Side-chain swaps in an antibody Fv against a bacterial Pleckstrin homology domain

The target is a bacterial Pleckstrin homology domain-containing protein from Bacillaceae. The site spans several strands, their neighboring loops and a little helical surface, mixing hydrophobic and charged side chains.

Target sequence: MGLFKSGDNKAKHREHAEEFLFEGEELKGTYGLMVDFVAFTSHRILFVDRSLMSKSRSVVVSIPYSKIEECAIEKTGMFSFSNNIEIATKSKTHELQFLKDSDVMEFYRELTERMCRG

Starting Fv: VH: EVQLVESGGGLVQPGGSLRLSCAASGFDLEYSPMHWVRQAPGKGLEWVAYINTYGGSTSYADSVKGRFTISADTSKNTAYLQMNSLRAEDTAVYYCARFRYRQGGSLDYWGQGTLVTVSS VL: DIQMTQSPSSLSASVGDRVTITCRASQSFFNFFAWYQQKPGKAPKLLIYSASNLQSGVPSRFSGSRSGTDFTLTISSLQPEDFATYYCQQYDSSSFSLTFGQGTKVEIK

A model of the two together, with the target as the first chain:
């Protein structure tokens, strides 16, 4: 678990993510997205996609680290980055847009470490 | 079925105020950011304002900063644009539109628009 | 502020012609670009999202492509119902802002 900003590791996001963990799976942390969150676990990233949904419907996406082909962030200036990260799998590219109060660089570092060490 | 309906447009004198409403149905405004986009008669599209009620963020075009305020009431599934200190150049049809950040930041549904005329 | 240059401002073409509209936008790795069609008296309609993806319900004669900072909308065989004005749009994720091109009016000869 890295250093967190106010948008990161919120109790409500961690509690929600824990509903989907299997026995022995460890939640490492969460990051706030535009209308949802992304979680790191011992085995996968996991995020809820609410951008298409009514109050009662959402999609929960799980991506094992070994199934991530690329992870991209853009440097937009000398001291700035986009709030967007693309995560590519063989079947789909996922767009994750981070809130300004979330540490997008810490997410990128943690994800790429798990991608490379796995 | 997704629907957006704007209301509150009309004729107003320079320096006056209007409040536009955008009633959404078929989706939850709580989880769908939205934009206001305007179009002056015979002119192109101009972005006005953005709201994301989930994250609580707003953003405005420079031409309206300090004069317009975007807000929302998620219990009514309705967004609002409070327009103060109106000028002749604010005359336009005002559209609200649903934002799809996971589709490259596109606007997939638009209302029919409401006309604001600023004239003495 | 992102500036977008859309060309041409207007064009006339015959039914069956191939039509190409170009928009030059700021450099970005991500495909935060869209194309819209607007008919007189109507709201804009999304045609292409993420630079090249066809929106549901849009005819397959419409396509979008990207080369660097140049974005292209192509209508492979112009139909009478394609008389409209077309707008490109870019999304700036850092400020949550949108920028539209100036528009291209397509007239049927």
């Amino acid at each position: 678990m890295g250093l967190f900003k106010s948008g990161d590791n919120k109790a409500k996001h961690r509690e929600h993510a824990e509903e989907f963990l299997f026995e022995g799976e460890e939640l490492k942390g969460t990051y706030g997205l535009m209308v949802d969150f992304v979680a790191f676990t011992s085995h996968r990233i996991l995020f809820v996609d609410r951008s298409l949904m009514s109050k009662s419907r959402s999609v929960v996406v799980s991506i094992p680290y070994s199934k991530i082909e690329e992870c991209a962030i853009e440097k937009t200036g000398m001291f700035s980055f986009s709030n967007n990260i693309e995560i590519a799998t063989k079947s789909k590219t996922h767009e994750l847009q981070f809130l300004k109060d979330s540490d997008v660089m810490e997410f990128y570092r943690e994800l790429t470490e798990r991608m490379c060490r796995g | 079925e997704v629907q957006l309906v704007e209301s509150g447009g009309g004729l107003v004198q320079p320096g006056g105020s209007l409040r536009l409403s955008c009633a959404a149905s078929g989706f939850d405004l709580e989880y769908s950011p939205m934009h206001w986009v305007r179009q002056a008669p015979g002119k192109g599209l101009e972005w006005v304002a953005y709201i994301n009620t989930y994250g609580g963020s707003t953003s405005y075009a420079d031409s309206v900063k300090g004069r317009f305020t975007i807000s929302a009431d998620t219990s009514k599934n309705t967004a609002y644009l409070q327009m103060n200190s109106l000028r002749a150049e604010d005359t336009a049809v005002y559209y609200c539109a649903r934002f799809r950040y996971r589709q490259g930041g596109s606007l997939d549904y638009w209302g029919q628009g409401t006309l604001v005329t600023v004239s003495s | 502020d992102i500036q977008m240059t859309q060309s041409p401002s207007s064009l006339s073409a015959s039914v069956g012609d191939r039509v190409t509209i170009t928009c030059r936008a700021s450099q970005s790795f991500f495909n935060f670009f869209a194309w819209y069609q607007q008919k007189p008296g109507k709201a804009p309609k999304l045609l292409i999202y993420s630079a090249s993806n066809l929106q549901s319900g849009v005819p397959s004669r419409f396509s979008g492509s990207r080369s660097g900072t140049d974005f292209t909308l192509t209508i492979s065989s112009l139909q009478p119902e394609d008389f409209a004005t077309y707008y490109c749009q870019q999304y700036d994720s850092s400020s949550f802002s949108l920028t539209f091109g100036q528009g291209t009016k397509v007239e049927i000869k």

All structures and binding outcomes here are computed predictions, and none comes from an experiment. H: and L: mark the antibody's heavy and light chains, while unprefixed residues, such as H13 or L33, belong to the target. Numbering runs sequentially along each chain. Each variant is made from and compared with the template, meaning the best design so far.

The first variant pairs H:Y31R in CDR-H1 with H:F99Y in CDR-H3. The original tyrosine rests against R50, and the phenylalanine against M34. Computed binding is essentially unchanged, so neither swap is kept. H:R31 hydrogen bonds to the backbone of K55 and R57, and H:Y99 to Q97 while still touching M34. The new arginine also sits near the positive R50, and that repulsion may cancel the gains.

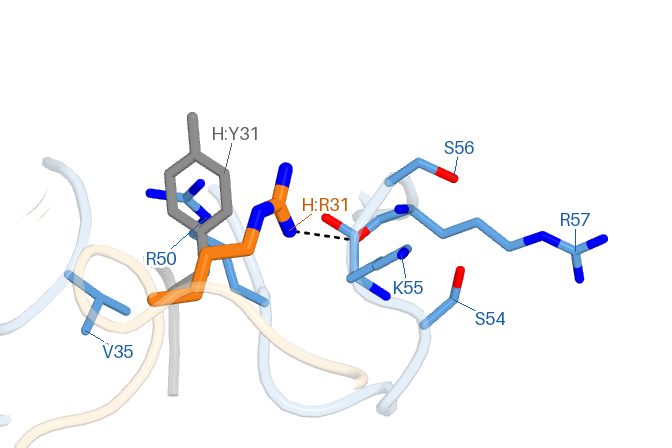
H:Y31R near R50, K55 and R57, with the old side chain gray, the new one orange and target residues blue. Each close-up shows one of several predicted models, with close polar atoms joined by dashes; the discussion ignores those that don't recur across predictions.

Next come H:N52L and L:F30R. In CDR-H2, H:N52 hydrogen bonds to the M34 backbone, while L:F30 in CDR-L1 covers I73, E74, N84 and E86. The pair is predicted to weaken binding sharply. No reliable bound arrangement emerges, so there are no new contacts to read. Leucine cannot make the asparagine's hydrogen bond and arginine lacks the ring, so either could be responsible.

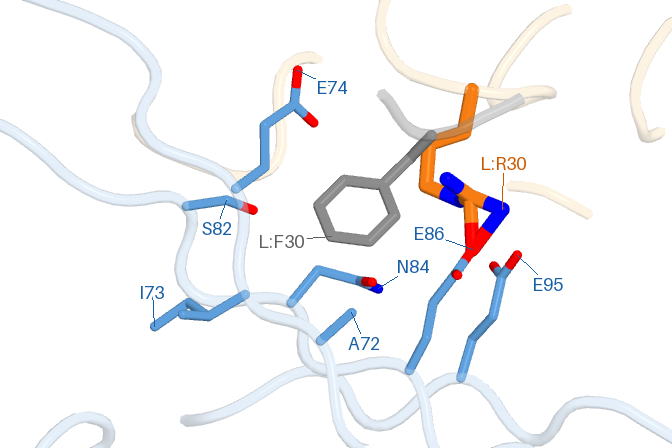
L:F30R beside I73, E74, N84 and E86.

Another variant combines H:G55D with H:R102G. The CDR-H2 glycine only grazes M34 and L99, whereas the CDR-H3 arginine forms salt bridges with D36 and D49, lies against F47 and hydrogen bonds to the E95 backbone. Computed binding holds about level, and the template stays. H:D55 now meets L99, H:G102 makes little contact, and hydrogen bonds appear from H:Y101 to the Q97 backbone and from the H:G104 backbone to E95. These may compensate for the missing arginine.

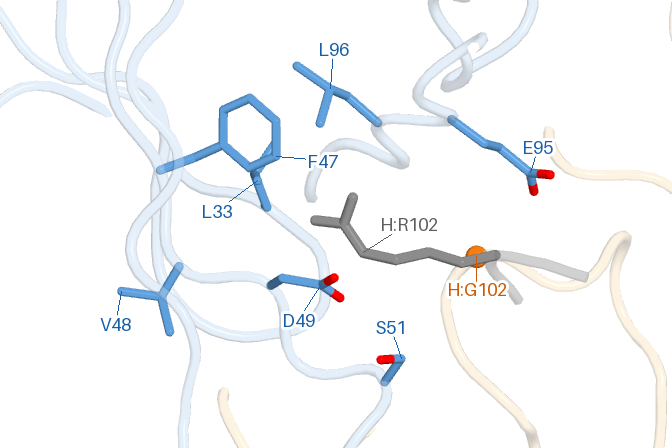
H:R102G with F47, D49 and E95.

H:Y54N and L:F32M replace a CDR-H2 tyrosine that hydrogen bonds to H13 and leans on V35 and D36, and a CDR-L1 phenylalanine that touches N84. Computed binding goes down. H:N54 keeps V35 and bonds to the backbone of L33 and M34, while L:M32 reaches N84 and E95. Possibly these contacts do not repay the loss of H13, D36 and the flat packing surfaces of the rings.

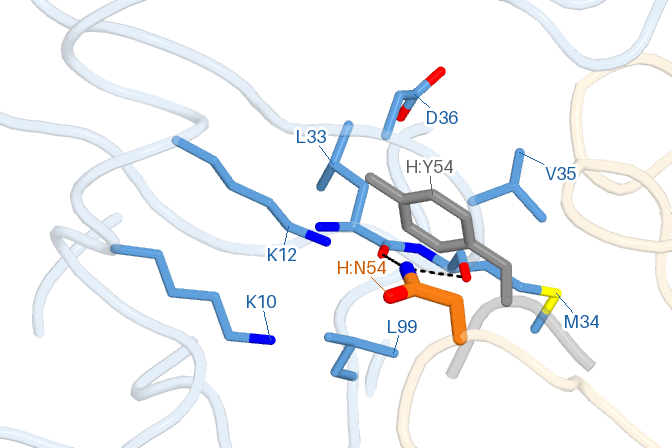
H:Y54N next to L33, M34, V35 and D36.

In CDR-H1, H:D28N comes with H:Y31H. The aspartate lies along S54 and K55, bonding to the K55 backbone, and the tyrosine contacts R50. Predicted binding falls steeply, and the Fv cannot be placed with confidence. No contacts are available to explain why such modest chemical changes cost so much.

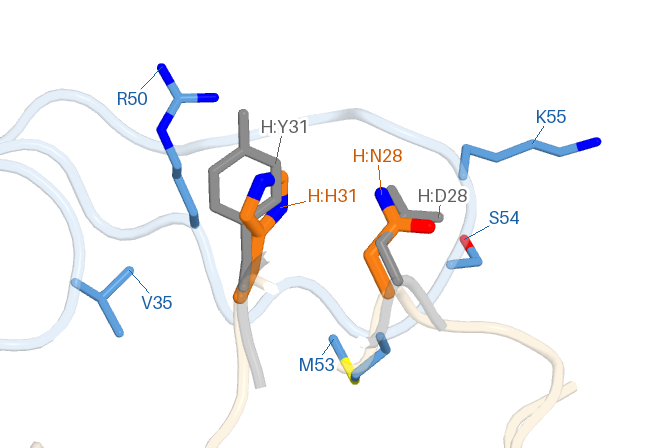
H:Y31H and H:D28N near R50, S54 and K55.

Three CDR-H3 neighbors change together in H:Y101W, H:R102M and H:Q103R. H:Y101 touches M34, V35 and Q97 and hydrogen bonds to D36, H:R102 pairs with D36 and D49, and H:Q103 has no consistent partner. This variant is predicted to bind far more weakly. Without a dependable model of the complex, the loss cannot be assigned to any one swap.

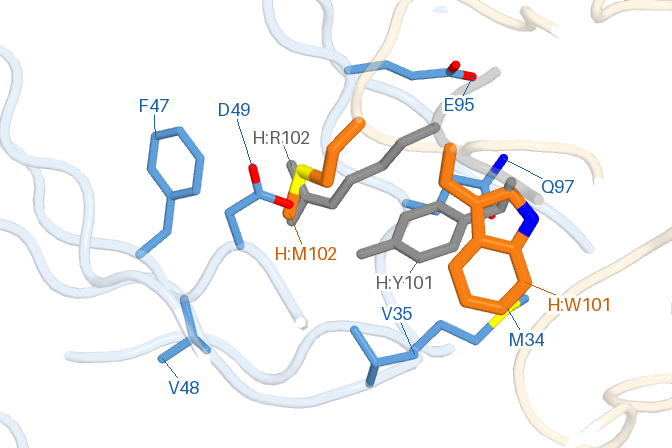
H:R102M and H:Y101W among M34, V35, F47, D49 and Q97.

H:R102Y changes the same salt-bridging arginine, this time alongside L:F29H. In CDR-L1, L:F29 sits on A72 and E74, and its backbone hydrogen bonds to E74. Computed binding drops a long way, and the docking is uncertain. A rigid ring may fit poorly in the arginine's place, or histidine may be too polar to replace the phenylalanine.

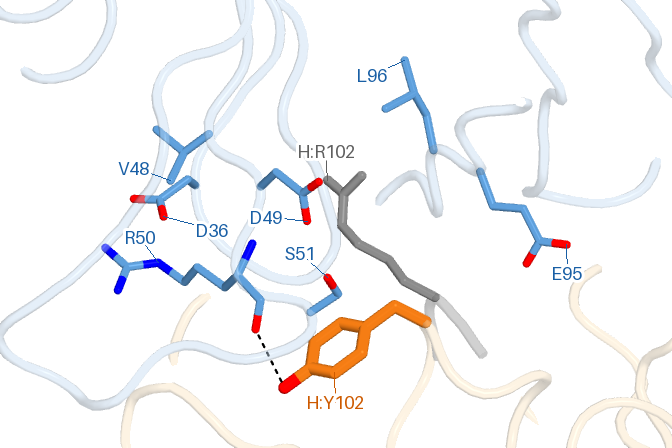
H:R102Y near D36, D49 and E95.

The next variant carries H:G26V, H:R102M and L:F96M. The CDR-H1 glycine has no stable contact, the arginine engages D36, F47 and D49, and the CDR-L3 phenylalanine touches M34 and K100. Together the swaps are predicted to weaken binding. H:V26 finds no steady partner, and L:M96 contacts M34 and Q97. H:M102 preserves the packing against F47 and D49 but gives up the salt bridges and the E95 hydrogen bond, perhaps with too little gained in return.

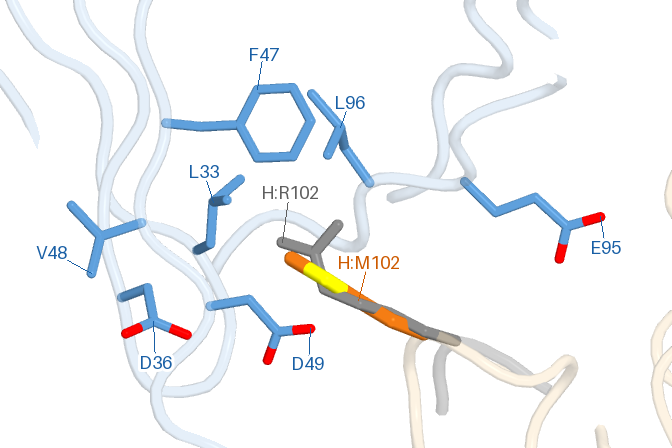
H:R102M with D36, F47, D49 and E95.

H:Y101W is then paired with L:F96M. Both old rings touch M34, with the tyrosine also reaching V35, D36 and Q97 and the phenylalanine reaching K100. Computed binding goes up, and both swaps enter the template. H:W101 spreads over L33, M34, L96 and Q97, while L:M96 stays on M34. Hydrogen bonds form from H:Y31 to R50 and from H:R100 to S51, although H:R102 loses its D36 salt bridge. The larger indole plausibly suits this hydrophobic patch, but its effect is not isolated.

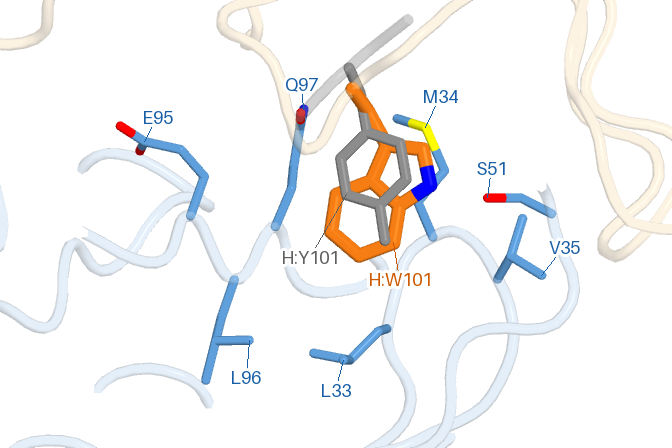
H:Y101W against L33, M34, L96 and Q97.

On that template come H:Y50F, H:R100Q and H:R102M. H:Y50 in CDR-H2 just brushes M34. Both CDR-H3 arginines now form salt bridges with D49, with H:R100 also contacting S51 and L52, and H:R102 contacting F47 and the V48 backbone. The combination is predicted to strengthen binding, and all three swaps carry forward. H:F50 settles against M34, H:Q100 against S51 and H:M102 against F47 and D49, while H:W101 adds V35. Closer hydrophobic packing may outweigh the lost salt bridges and the hydrogen bonds that CDR-H1 gives up to R50 and K55.

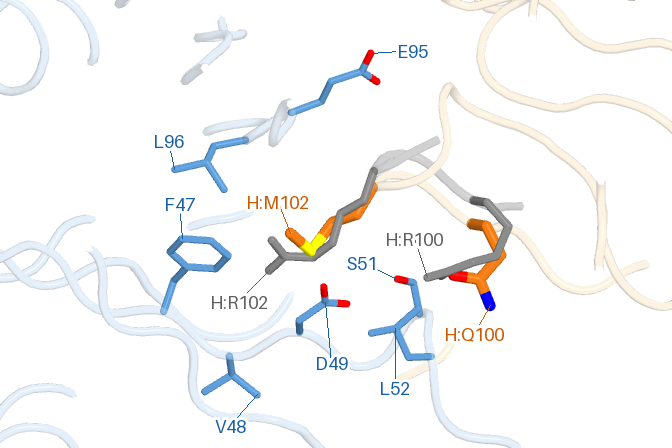
H:R102M and H:R100Q beside F47, D49, S51 and L52.

H:G26V and H:Y31L alter a glycine that skims S54 and K55 and a tyrosine that now spans V35 and R50. Computed binding goes down. H:V26 remains at the fringe, and H:L31 holds V35 but not R50. Leucine probably cannot match the ring's broad contact with that arginine, though L:F29 also loses its E74 hydrogen bond and its E86 contact.

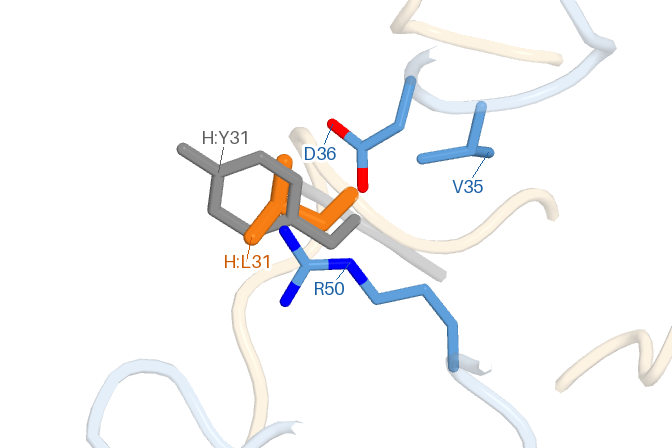
H:Y31L with V35, D36 and R50.

In another variant, H:Y31L joins the reversion H:F50Y and H:Q103R. In the template, H:Y31 touches V35 and R50, H:F50 touches M34, and H:Q103 touches S51. The result is a large fall in predicted binding. H:L31 again misses R50, H:Y50 hardly reaches M34, H:R103 stays on S51 without a salt bridge, and H:W101 loses L96. Several packing losses seem to add up.

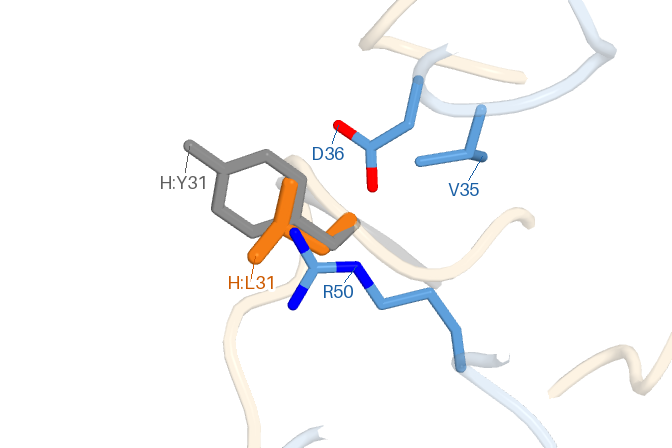
H:Y31L in this variant, near V35, D36 and R50.

H:W101F and H:Q103I replace the tryptophan lying across L33, M34, V35, L96 and Q97, and the glutamine beside S51. These swaps are predicted to weaken binding greatly. H:F101 reaches neither L33 nor L96, and H:I103 scarcely meets S51. H:P33, H:F50 and H:F99 all lose M34, which suggests that the whole cluster around that methionine loosens.

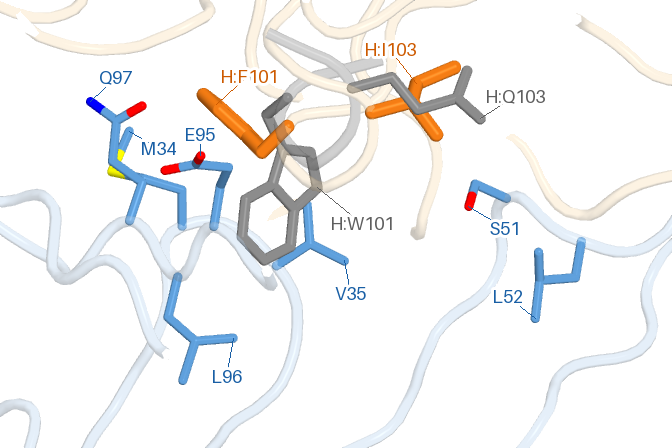
H:W101F and H:Q103I with M34, V35, S51, L96 and Q97.

H:W101F also appears with H:Y54R, changing the same tryptophan and the tyrosine that contacts H13, V35 and D36. Computed binding goes down sharply, with no trustworthy placement of the Fv. Both original rings touch V35, so changing them together may undermine the hold on that loop.

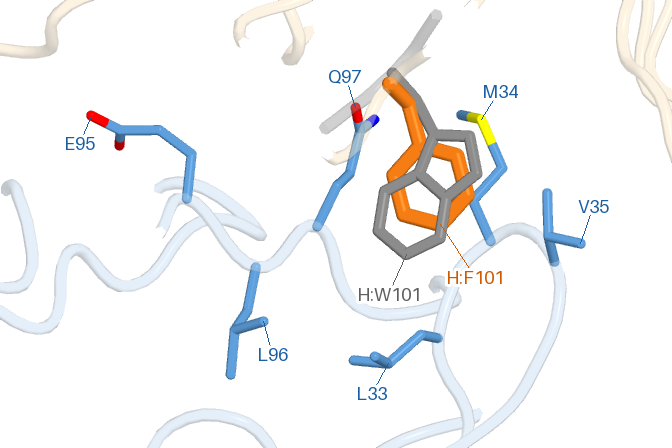
H:W101F near L33, M34, V35 and L96.

In CDR-L3, L:Y91P accompanies L:S93T. The tyrosine rests on Q97 and hydrogen bonds to it, and the serine now bonds to N84. Predicted binding is much weaker. L:T93 keeps its hydrogen bond and adds packing against N84 and Q97, but L:P91 has no lasting contact. H:W101 also loses L96, and L:F29 loses A72. Proline may reshape the loop as well as removing a partner for Q97.

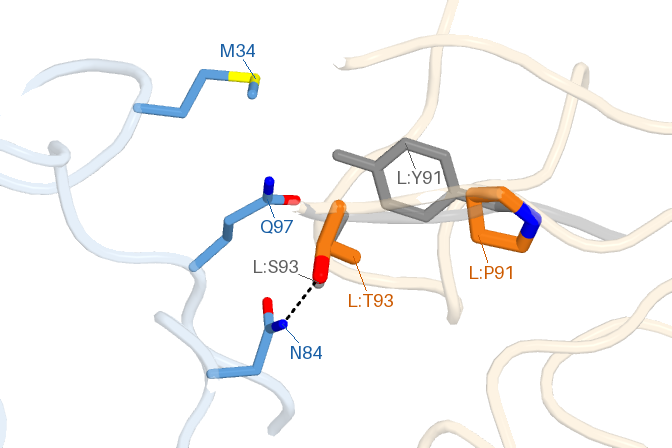
L:S93T and L:Y91P beside M34, N84 and Q97.

H:Y54R and H:M102T replace the tyrosine at H13, V35 and D36 and the methionine at F47 and D49. Computed binding falls heavily. The Fv shifts on the target, leaving H:R54 with only glancing contacts and H:T102 on S51. CDR-H1 gains contact with M53, but H:W101 loses L33 and L96. Threonine may be a poor substitute for methionine's long side chain, though glycine was tolerated here earlier, so the loss of H:Y54 could matter as much or more.

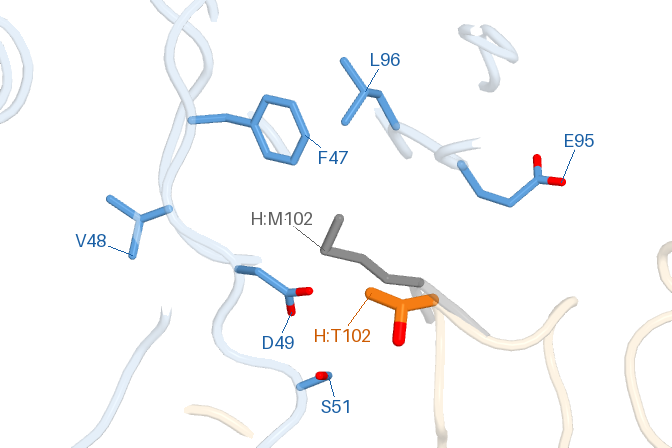
H:M102T with F47, D49 and S51.

H:G26V is next combined with H:Q103R. The glycine lightly touches S54 and K55, and the glutamine rests on S51. This pair is predicted to strengthen binding and joins the template. H:V26 lies against M53 and makes backbone-to-backbone hydrogen bonds with S54 and K55, while H:R103 forms a salt bridge with D49 despite the positive K92 nearby. H:F27 gains M53, H:D28 regains K55, and H:R98 bonds to the S51 backbone. The arginine may restore the charge partner that D49 lost earlier. Neither swap made these contacts in the variants containing H:Y31L, so their value probably depends on their neighbors.

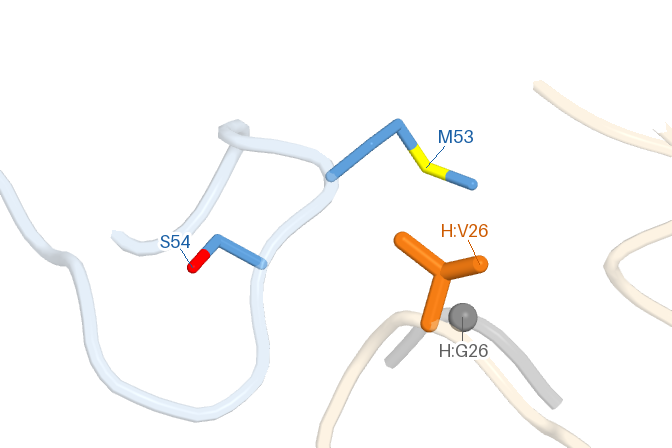
H:G26V next to M53 and S54.

That variant is the best overall, with computed binding far above the start. It carries H:G26V, H:Y50F, H:R100Q, H:Y101W, H:R102M, H:Q103R and L:F96M.

Final Fv: VH: EVQLVESGGGLVQPGGSLRLSCAASVFDLEYSPMHWVRQAPGKGLEWVAFINTYGGSTSYADSVKGRFTISADTSKNTAYLQMNSLRAEDTAVYYCARFQWMRGGSLDYWGQGTLVTVSS VL: DIQMTQSPSSLSASVGDRVTITCRASQSFFNFFAWYQQKPGKAPKLLIYSASNLQSGVPSRFSGSRSGTDFTLTISSLQPEDFATYYCQQYDSSSMSLTFGQGTKVEIK

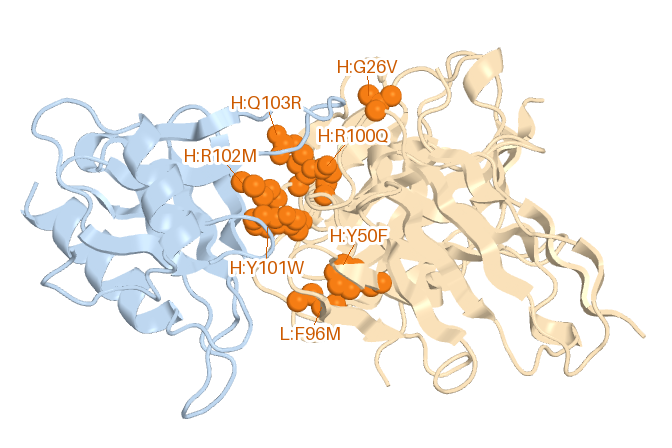
The whole final complex, with the target pale blue, the binder pale orange and side chains that differ from the start as orange spheres.

For this target, the predictions favor a hydrophobic enclosure around M34 and V35. Tryptophan at H:101 extends it to L33 and L96, supported by H:P33, H:F50, H:F99 and L:M96, while H:N52 bonds to the M34 backbone. Around that core they favor tyrosines at H:31 for R50, H:54 for H13 and L:91 for Q97, with the CDR-L1 phenylalanines covering A72, E74, N84 and E86. Along the stretch from F47 to K55, the preferred combination is a flexible methionine at H:102, a neutral glutamine at H:100, an arginine at H:103 for D49 and a small hydrophobic valine at H:26 for M53.

The predictions mostly disfavor variants that shrink or remove the rings at H:31, H:54, H:101, L:91 or in CDR-L1, although each of those swaps came with others. They also argue against discarding a swap after one combination. H:Y101W, H:R102M and H:Q103R together sharply lower computed binding in the starting Fv, yet all three belong to the best design.